Biochemist: The target is an archaeal FAD synthase: MVKKVMVAGVFDLIHPGHLYLLWKAKEMGTVVVVVARDSTVERVKGRKPIVPEDQRLEVVSNLKPVDQAVLGHEGDLLRVVEEVKPDVILLGPNQPFNEEWLEEELNRRGLNVEVVRLKEAYRGCRFYSSSQIIEEVLARAERRFNEPTGSRP

The starting binder is: QRLTPELRARLGAGIMALMEPSYDDDKEDIKNDPEFQRLQREFIAAYKAGSSDAIAAFDRILEAYRAR

In silico complex, binder last:
Amino acid sequence: MVKKVMVAGVFDLIHPGHLYLLWKAKEMGTVVVVVARDSTVERVKGRKPIVPEDQRLEVVSNLKPVDQAVLGHEGDLLRVVEEVKPDVILLGPNQPFNEEWLEEELNRRGLNVEVVRLKEAYRGCRFYSSSQIIEEVLARAERRFNEPTGSRP
Amino acid sequence: QRLTPELRARLGAGIMALMEPSYDDDKEDIKNDPEFQRLQREFIAAYKAGSSDAIAAFDRILEAYRAR
Repeated sequence: MVKKVMVAGVFDLIHPGHLYLLWKAKEMGTVVVVVARDSTVERVKGRKPIVPEDQRLEVVSNLKPVDQAVLGHEGDLLRVVEEVKPDVILLGPNQPFNEEWLEEELNRRGLNVEVVRLKEAYRGCRFYSSSQIIEEVLARAERRFNEPTGSRP
Repeated sequence: QRLTPELRARLGAGIMALMEPSYDDDKEDIKNDPEFQRLQREFIAAYKAGSSDAIAAFDRILEAYRAR
């Protein structure tokens, strides 16, 4: 049987690192993406994503390797794992939580899930994180505001 | 003090939000950071014990994550 692979994330400013992860998931089976809600990201990171959740969901749903995309739950986000019932959760390389503990916790809840970590981030592009994209936008904006008006295009 | 179902749900929400790969922040080395690893061990121990101390332990993980 084809495995169901779940990937969770924010997917704010899409870049090739996101696509690399999603294509790796696609090599493993059917891909279901759980897109984090704005409120969840704000609670965890102290700020909302740039792109609102309904738009992030729409964009992710239309990426070639993605078979289905859903929004996470505002309360217990592990409930989405119970609803999706994945065979595999594929974690990105920078996800901070211990994958063995996560696998044990999900199995304790009666979810027969394997947790696998992508070992390396894709870096074959200029911008491989949303933070890098944001920093470049800010740098360009700062240069424009610090230049004499006559030098603007 | 015991982890209630409500508190477990709150922790689950935070855990899932931290599952994002290479996304908003460039935090490449946080998984291997000794302080972060220590905070995770503390959280896991409290969580396995069913202690509500797991909430405060998780909040310390979030605080460390944001600080990087």

Structural biologist: All structures and binding changes here are computational predictions, not observations.

Biochemist: The first mutant has A to Y at position 9, A to D at 13 and Y to W at 23. The old residues touch target D76, L77 and K45/S130, respectively. Is it predicted to retain, exceed or fall short of the starting binding?

Structural biologist: It retains it, so the start remains the incumbent. D13 pairs with target R43 and W23 reaches target H18 and L21, perhaps only offsetting the lost hydrogen bonds at 23.

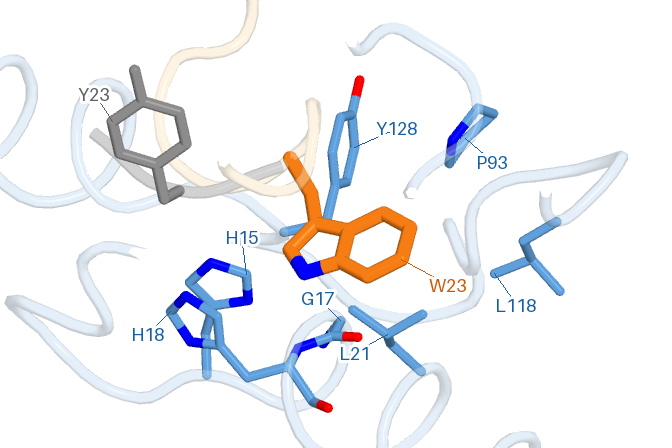
Y to W at 23 near target H18 and L21, old binder overlaid on the new pose, with old side chain gray, new orange and target residues blue. The close-ups each come from a single predicted structure, whose polar contacts are dashed; a bond that most other predictions lack is treated as absent in the text.

Biochemist: Take L to Y at position 18 and Y to E at 65. L18 lies against target V44, P96 and F97, and Y65 against K45 and P96. Would these edits mature predicted affinity?

Structural biologist: No, it stays flat. The pose shifts, Y18 keeps the same partners, and E65 trades packing for a salt bridge to target K45, apparently an even exchange.

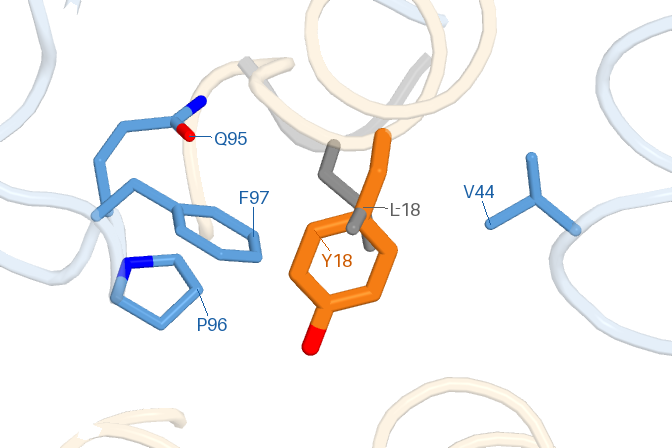
L to Y at 18, with target V44, P96 and F97.

Biochemist: Is predicted binding gained or reduced with G to Q at position 12 and M to F at 16? G12 grazes target L77 and L78, while M16 rests on both and V81.

Structural biologist: Gained, making this the incumbent. In a shifted pose, F16 meets target L77, L78, E105 and L106, while Q12 brushes E105 and R109. The ring probably fills this largely hydrophobic patch better, though neither edit is isolated.

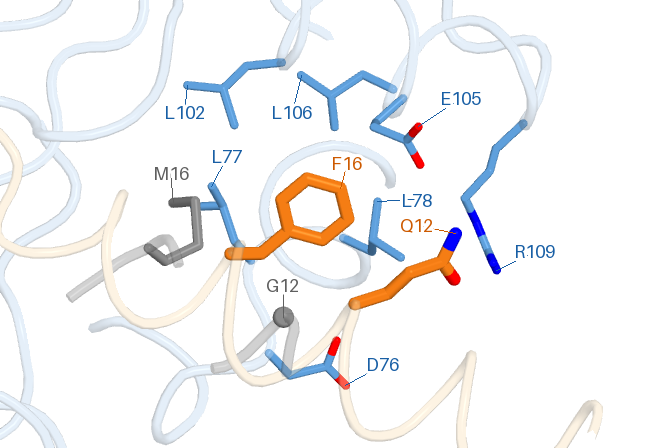
M to F at 16 and G to Q at 12, with target L77, L78, E105 and R109.

Biochemist: Next come F to L at position 16, K to Y at 27 and E to A at 28. F16 occupies that patch, K27's backbone bonds to target N94, and E28 pairs with target R123. Is the modelled binder stickier?

Structural biologist: No, less sticky. L16 keeps only target L77, and Y27 and A28 make no lasting contact. Reduced packing and lost polar links could both contribute.

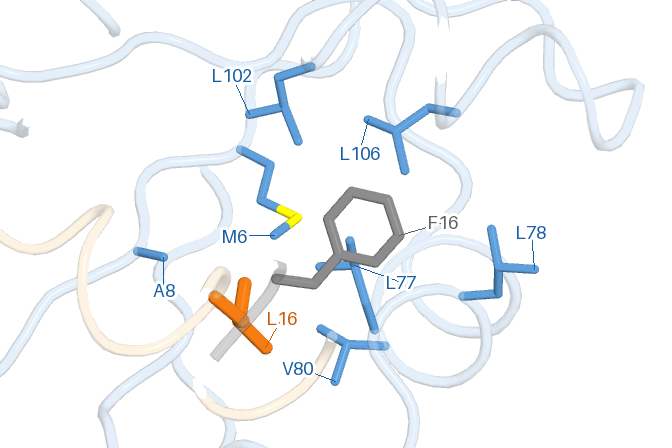
F to L at 16, with target L77, L78 and L106.

Biochemist: Consider Y to Q at position 23 and K to Y at 48. Y23 now nestles among target H18, L21, G92 and P93, while K48 skims W101. How does predicted binding compare with the incumbent's?

Structural biologist: It falls short. Y48 gains hydrogen bonds to target W101, E105 and R108, but the pose shifts and Q23 moves to target A121. Vacating the tyrosine's site may outweigh those gains.

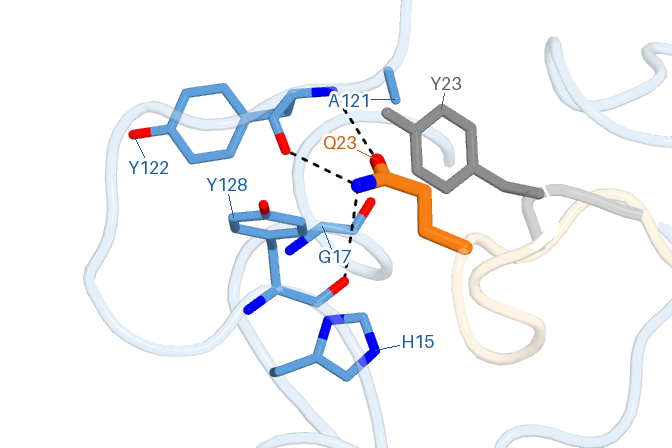
Y to Q at 23 near target A121, with the old binder overlaid on the new pose.

Biochemist: Would M to V at position 19 and S to D at 51 mature predicted affinity? M19 contacts target L77 and L102, and loop residue S51 has no steady partner.

Structural biologist: Yes, and this becomes the incumbent. V19 sits against target Q95 and L102, its backbone bonding to Q95, and binder Q12 now hydrogen-bonds to target E105. Compact valine may seat the helix better, although D51, despite lacking steady contact, could contribute.

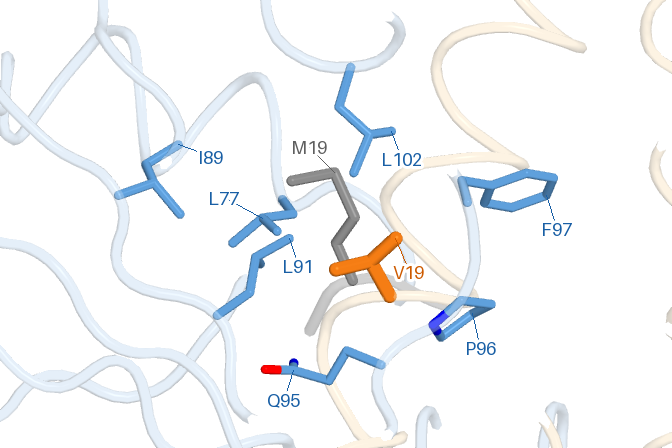
M to V at 19, with target Q95 and L102.

Biochemist: Now I to V at position 15, Y to N at 47 and R to Q at 66. I15 touches target F97 and W101, Y47 touches W101 and E105, and R66 touches K45 and R43's backbone. Is predicted binding gained or reduced?

Structural biologist: Greatly reduced. V15 keeps its partners and Q66 still bonds to target R43, but N47 hardly reaches W101 and loses E105. Removing the aromatic ring is a plausible cause, though not an isolated one.

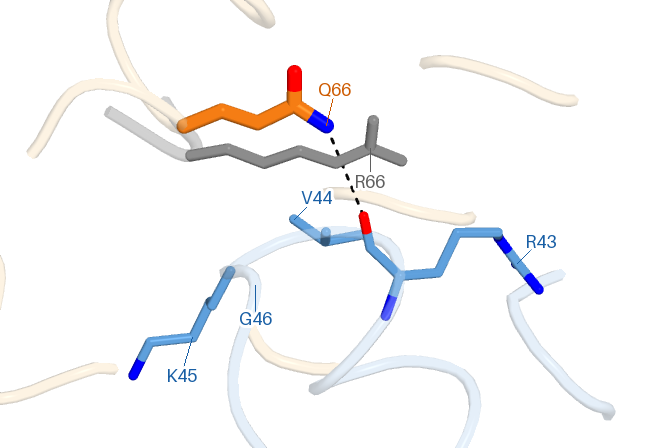
R to Q at 66, with target R43, V44 and K45.

Biochemist: Suppose R to Q at position 66 comes with F to Y at 43 and I to L at 44. Binder F43 and I44, in the second helix, contact target F97 and W101, respectively. Stickier in the model?

Structural biologist: No, far less sticky, and no reliable pose emerges to explain it. Both mutants carrying Q66 fare badly, which casts suspicion on it without proving blame.

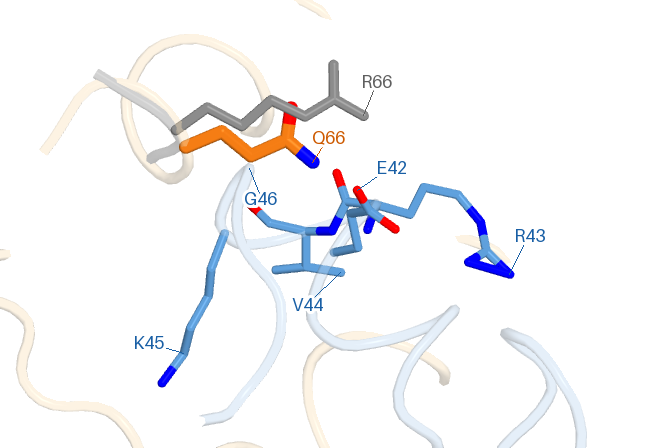
R to Q at 66 near target R43 and K45, with the mutant overlaid on the earlier pose.

Biochemist: Another mutant has F to Q at position 16, D to H at 24 and D to E at 25. F16 fills its leucine-lined patch, D24 grazes target H18 and others, and D25 pairs with target K45. Does predicted binding hold?

Structural biologist: It falls far short. Q16 turns toward target G75 and D76, H24 meets P96, and E25 swaps K45 for S130. Binder Q12 also loses target E105. The new hydrogen bonds probably cannot replace the buried ring and salt bridge.

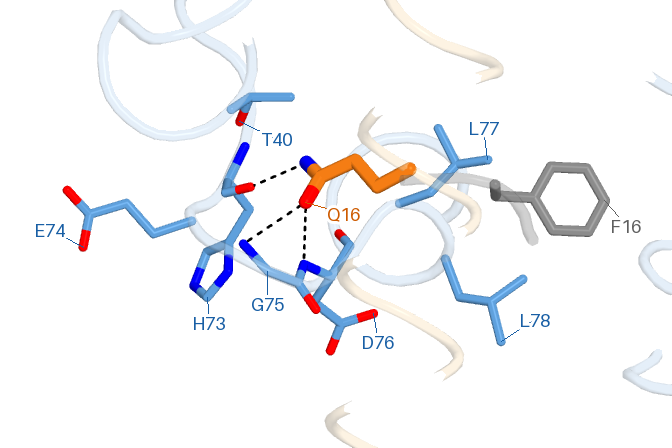
F to Q at 16, with target G75, D76 and L77.

Biochemist: What about P to V at position 21, Y to L at 23 and Q to E at 40? P21 touches target V44 and K45, Y23 lies around target H18 and L21, and Q40 bonds to target F97's backbone. Does predicted affinity mature?

Structural biologist: Yes, giving a new incumbent. V21 adds target T40 and V41, L23 tucks against G9, F11, L21 and Q95, and E40 keeps F97. Closer nonpolar packing seems likely, but the edits share the credit.

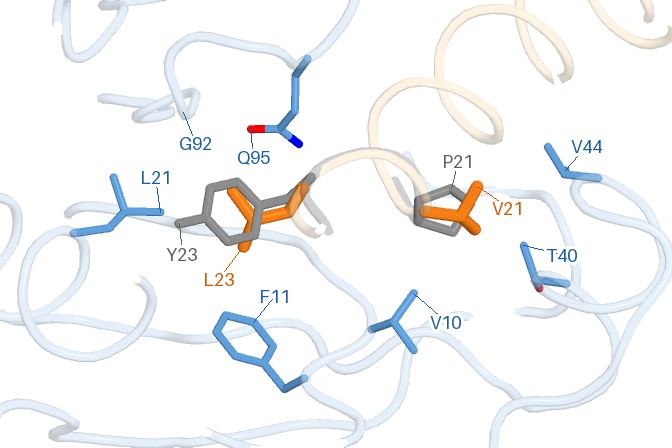
Y to L at 23 and P to V at 21, with target F11, L21, T40 and V44.

Biochemist: Is predicted binding gained or reduced with S to A at position 22 and D to P at 26? S22 contacts target Q95 and P96, while D26 only skirts Y128 and its surroundings.

Structural biologist: Neither; it's unchanged. A22 keeps target P96 and P26 leans on Y128, suggesting that neither old polar group is essential.

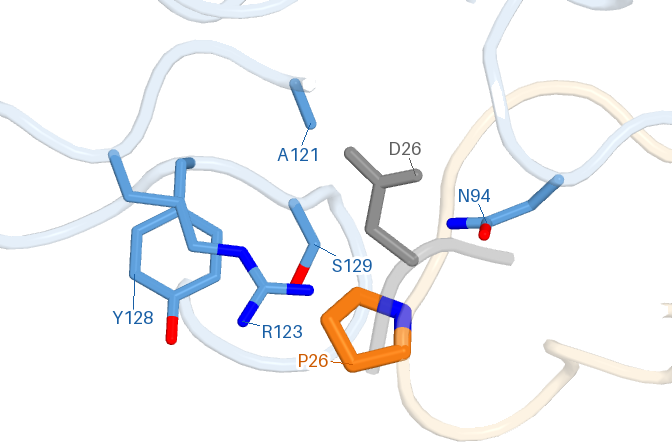
D to P at 26, with target Y128 and S129.

Biochemist: Do R to Y at position 8 and G to D at 14 make the modelled binder stickier? Neither old residue has a steady target contact.

Structural biologist: No, about equally sticky. Y8 stays free and D14 forms a salt bridge with target R43. Such a pair may barely repay the cost of displacing water.

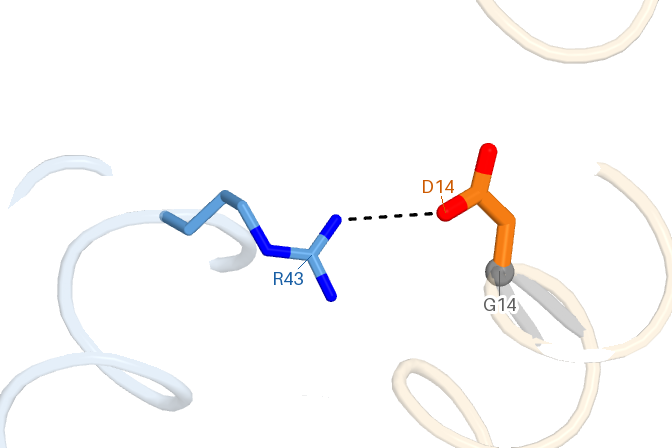
G to D at 14, with target R43.

Biochemist: Take D to P at position 26 again, with K to R at 31. K31 touches target N94 and sits near the like-charged R117. Where does predicted binding stand against the incumbent?

Structural biologist: About level. P26 meets target Y128 and S129, and R31 adds Q95 and P96, but the presumed repulsion from R117 remains.

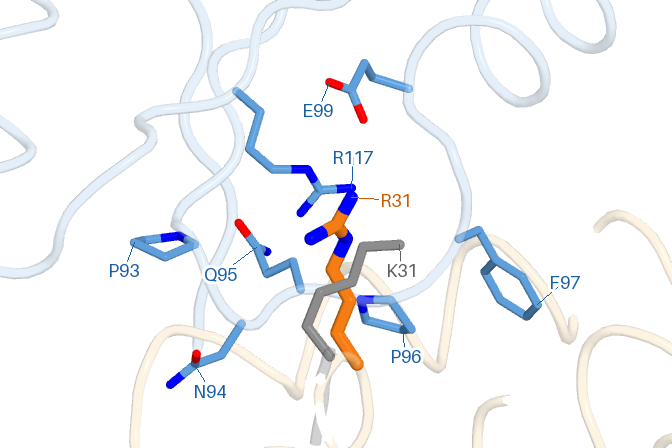
K to R at 31, with target N94, P96 and R117.

Biochemist: Would V to D at position 19, D to H at 26 and F to Q at 43 mature predicted affinity? V19 contacts target Q95 and L102, D26 makes only glancing contact, and F43 rests on target F97.

Structural biologist: No, they erode it severely, and the pose is too uncertain to interpret. Placing a charge beside target L102 and removing the ring beside F97 are both plausible costs.

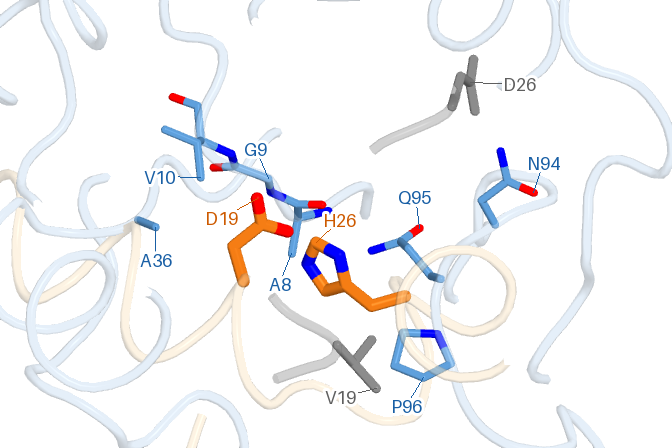
V to D at 19 and D to H at 26 near target N94 and Q95, with the mutant overlaid on the earlier pose.

Biochemist: Next are Q to N at position 12, E to K at 20 and V to W at 21. Q12 bonds to target E105 and R109, E20's backbone bonds to target G9, and V21 sits between target T40 and K45. Is predicted binding gained or reduced?

Structural biologist: Sharply reduced. The shorter N12 loses its hydrogen bonds, K20 loses target G9, and W21 loses T40 and the backbone bond to K45. Shorter reach, reversed charge and bulk could each matter.

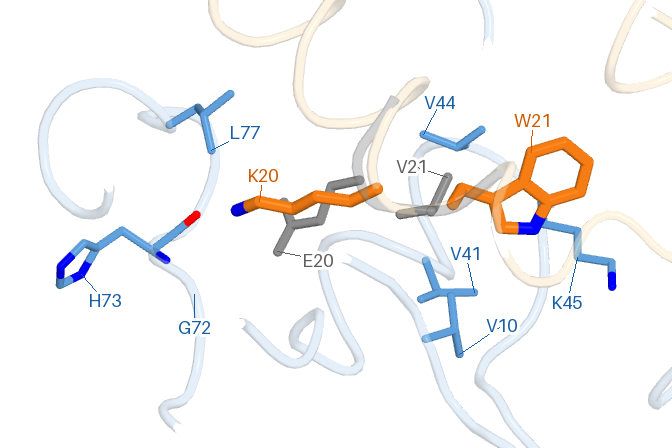
E to K at 20 and V to W at 21, with target V41, V44 and L77.

Biochemist: Do E to V at position 20 and F to M at 58 make it stickier in the model? Besides target G9, E20 touches A36 and L77, while F58 just brushes F97.

Structural biologist: No, about the same. V20 fits against target A8, G9 and L77, and M58 has no lasting contact. Position 20 apparently doesn't need its charge.

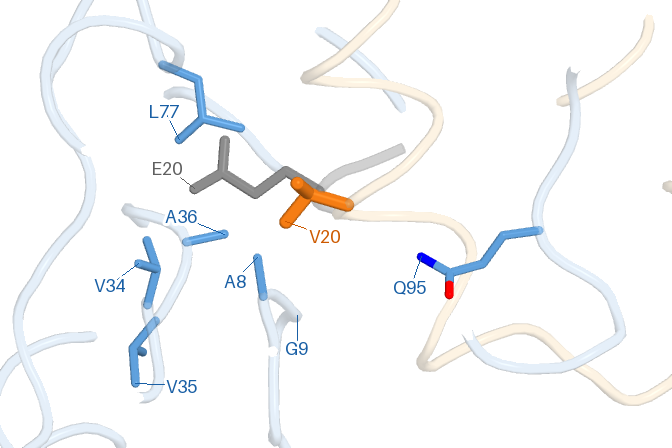
E to V at 20, with target A8, G9 and L77.

Biochemist: Consider K to E at position 27 and R to K at 66. K27 pairs with target E135, and R66 bonds to the backbone of target R43 and V44. Is predicted binding retained?

Structural biologist: Yes, retained. E27 loses the salt bridge, and K66 loses the hydrogen bonds but still lies along target V44 and K45. Those polar links look dispensable, though a positive charge at 66 may matter.

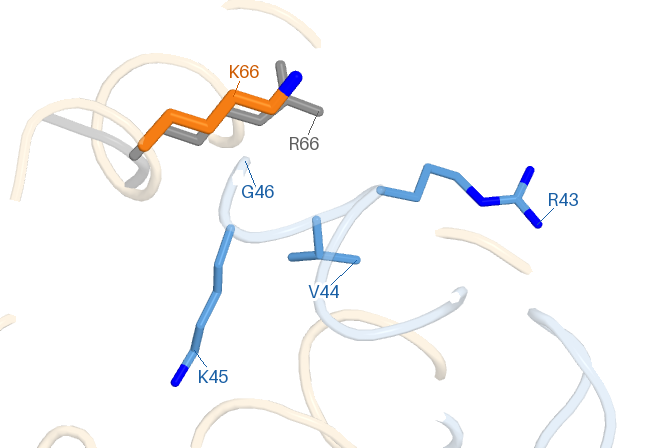
R to K at 66, with target V44 and K45.

Biochemist: Would E to T at position 20, L to N at 23 and D to N at 26 mature predicted affinity? E20 and L23 both adjoin target G9, and D26 grazes N94 and R123.

Structural biologist: No, it stays flat. T20 packs like the valine, N23 bonds to target A8's backbone, and N26's backbone bonds to N94 and R123. These bonds may compensate for leucine's lost packing.

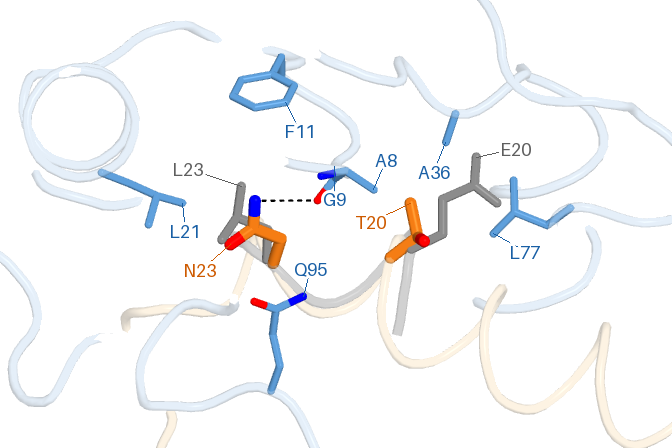
E to T at 20 and L to N at 23, with target A8, G9 and Q95.

Biochemist: Is predicted binding gained or reduced with F to L at position 36 and I to M at 44? The old residues touch target P96 and W101, respectively.

Structural biologist: Neither. L36 lets go of target P96, while M44 keeps W101. Binder V19 picks up P96, possibly compensating.

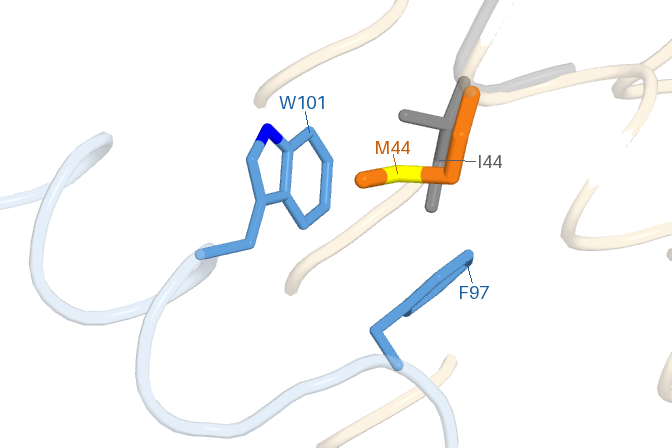
I to M at 44, with target F97 and W101.

Biochemist: Which design comes out best overall?

Structural biologist: The incumbent carrying Q12, F16, V19, V21, L23, E40 and D51, with a confidently modelled interface and far better predicted binding than the start: QRLTPELRARLQAGIFALVEVSLDDDKEDIKNDPEFQRLEREFIAAYKAGDSDAIAAFDRILEAYRAR

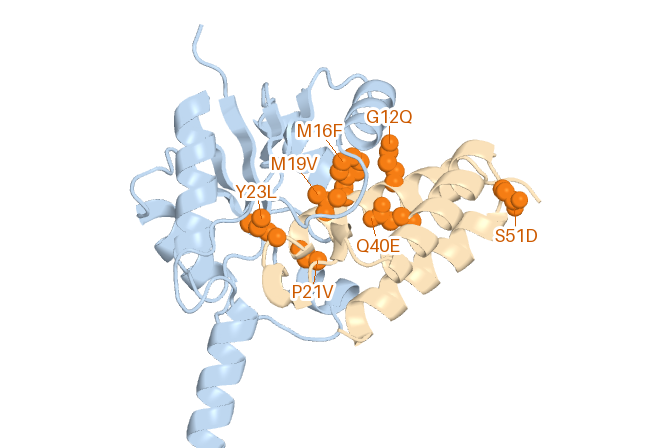
The final complex, target pale blue and binder pale orange, with side chains that differ from the start as orange spheres.

Biochemist: So what does this target want from a binder?

Structural biologist: The predictions favor well-fitted hydrophobic packing, led by the first helix. That means phenylalanine at 16 against the target's leucines, compact valines at 19 and 21, and glutamine at 12 reaching target E105 and R109. Position 23 suits leucine, though asparagine is tolerated. Binder I15, F43 and Y47 cover target F97 and W101, while D25 and a long basic residue at 66 flank target K45.

They argue against shrinking 16 or 47, putting charge at 19, lysine at 20, bulk at 21 or glutamine at 66, and making 43 more polar, though each warning comes from combined edits. Positions 22 and 26 are forgiving, and extra salt bridges bring no clear predicted gain.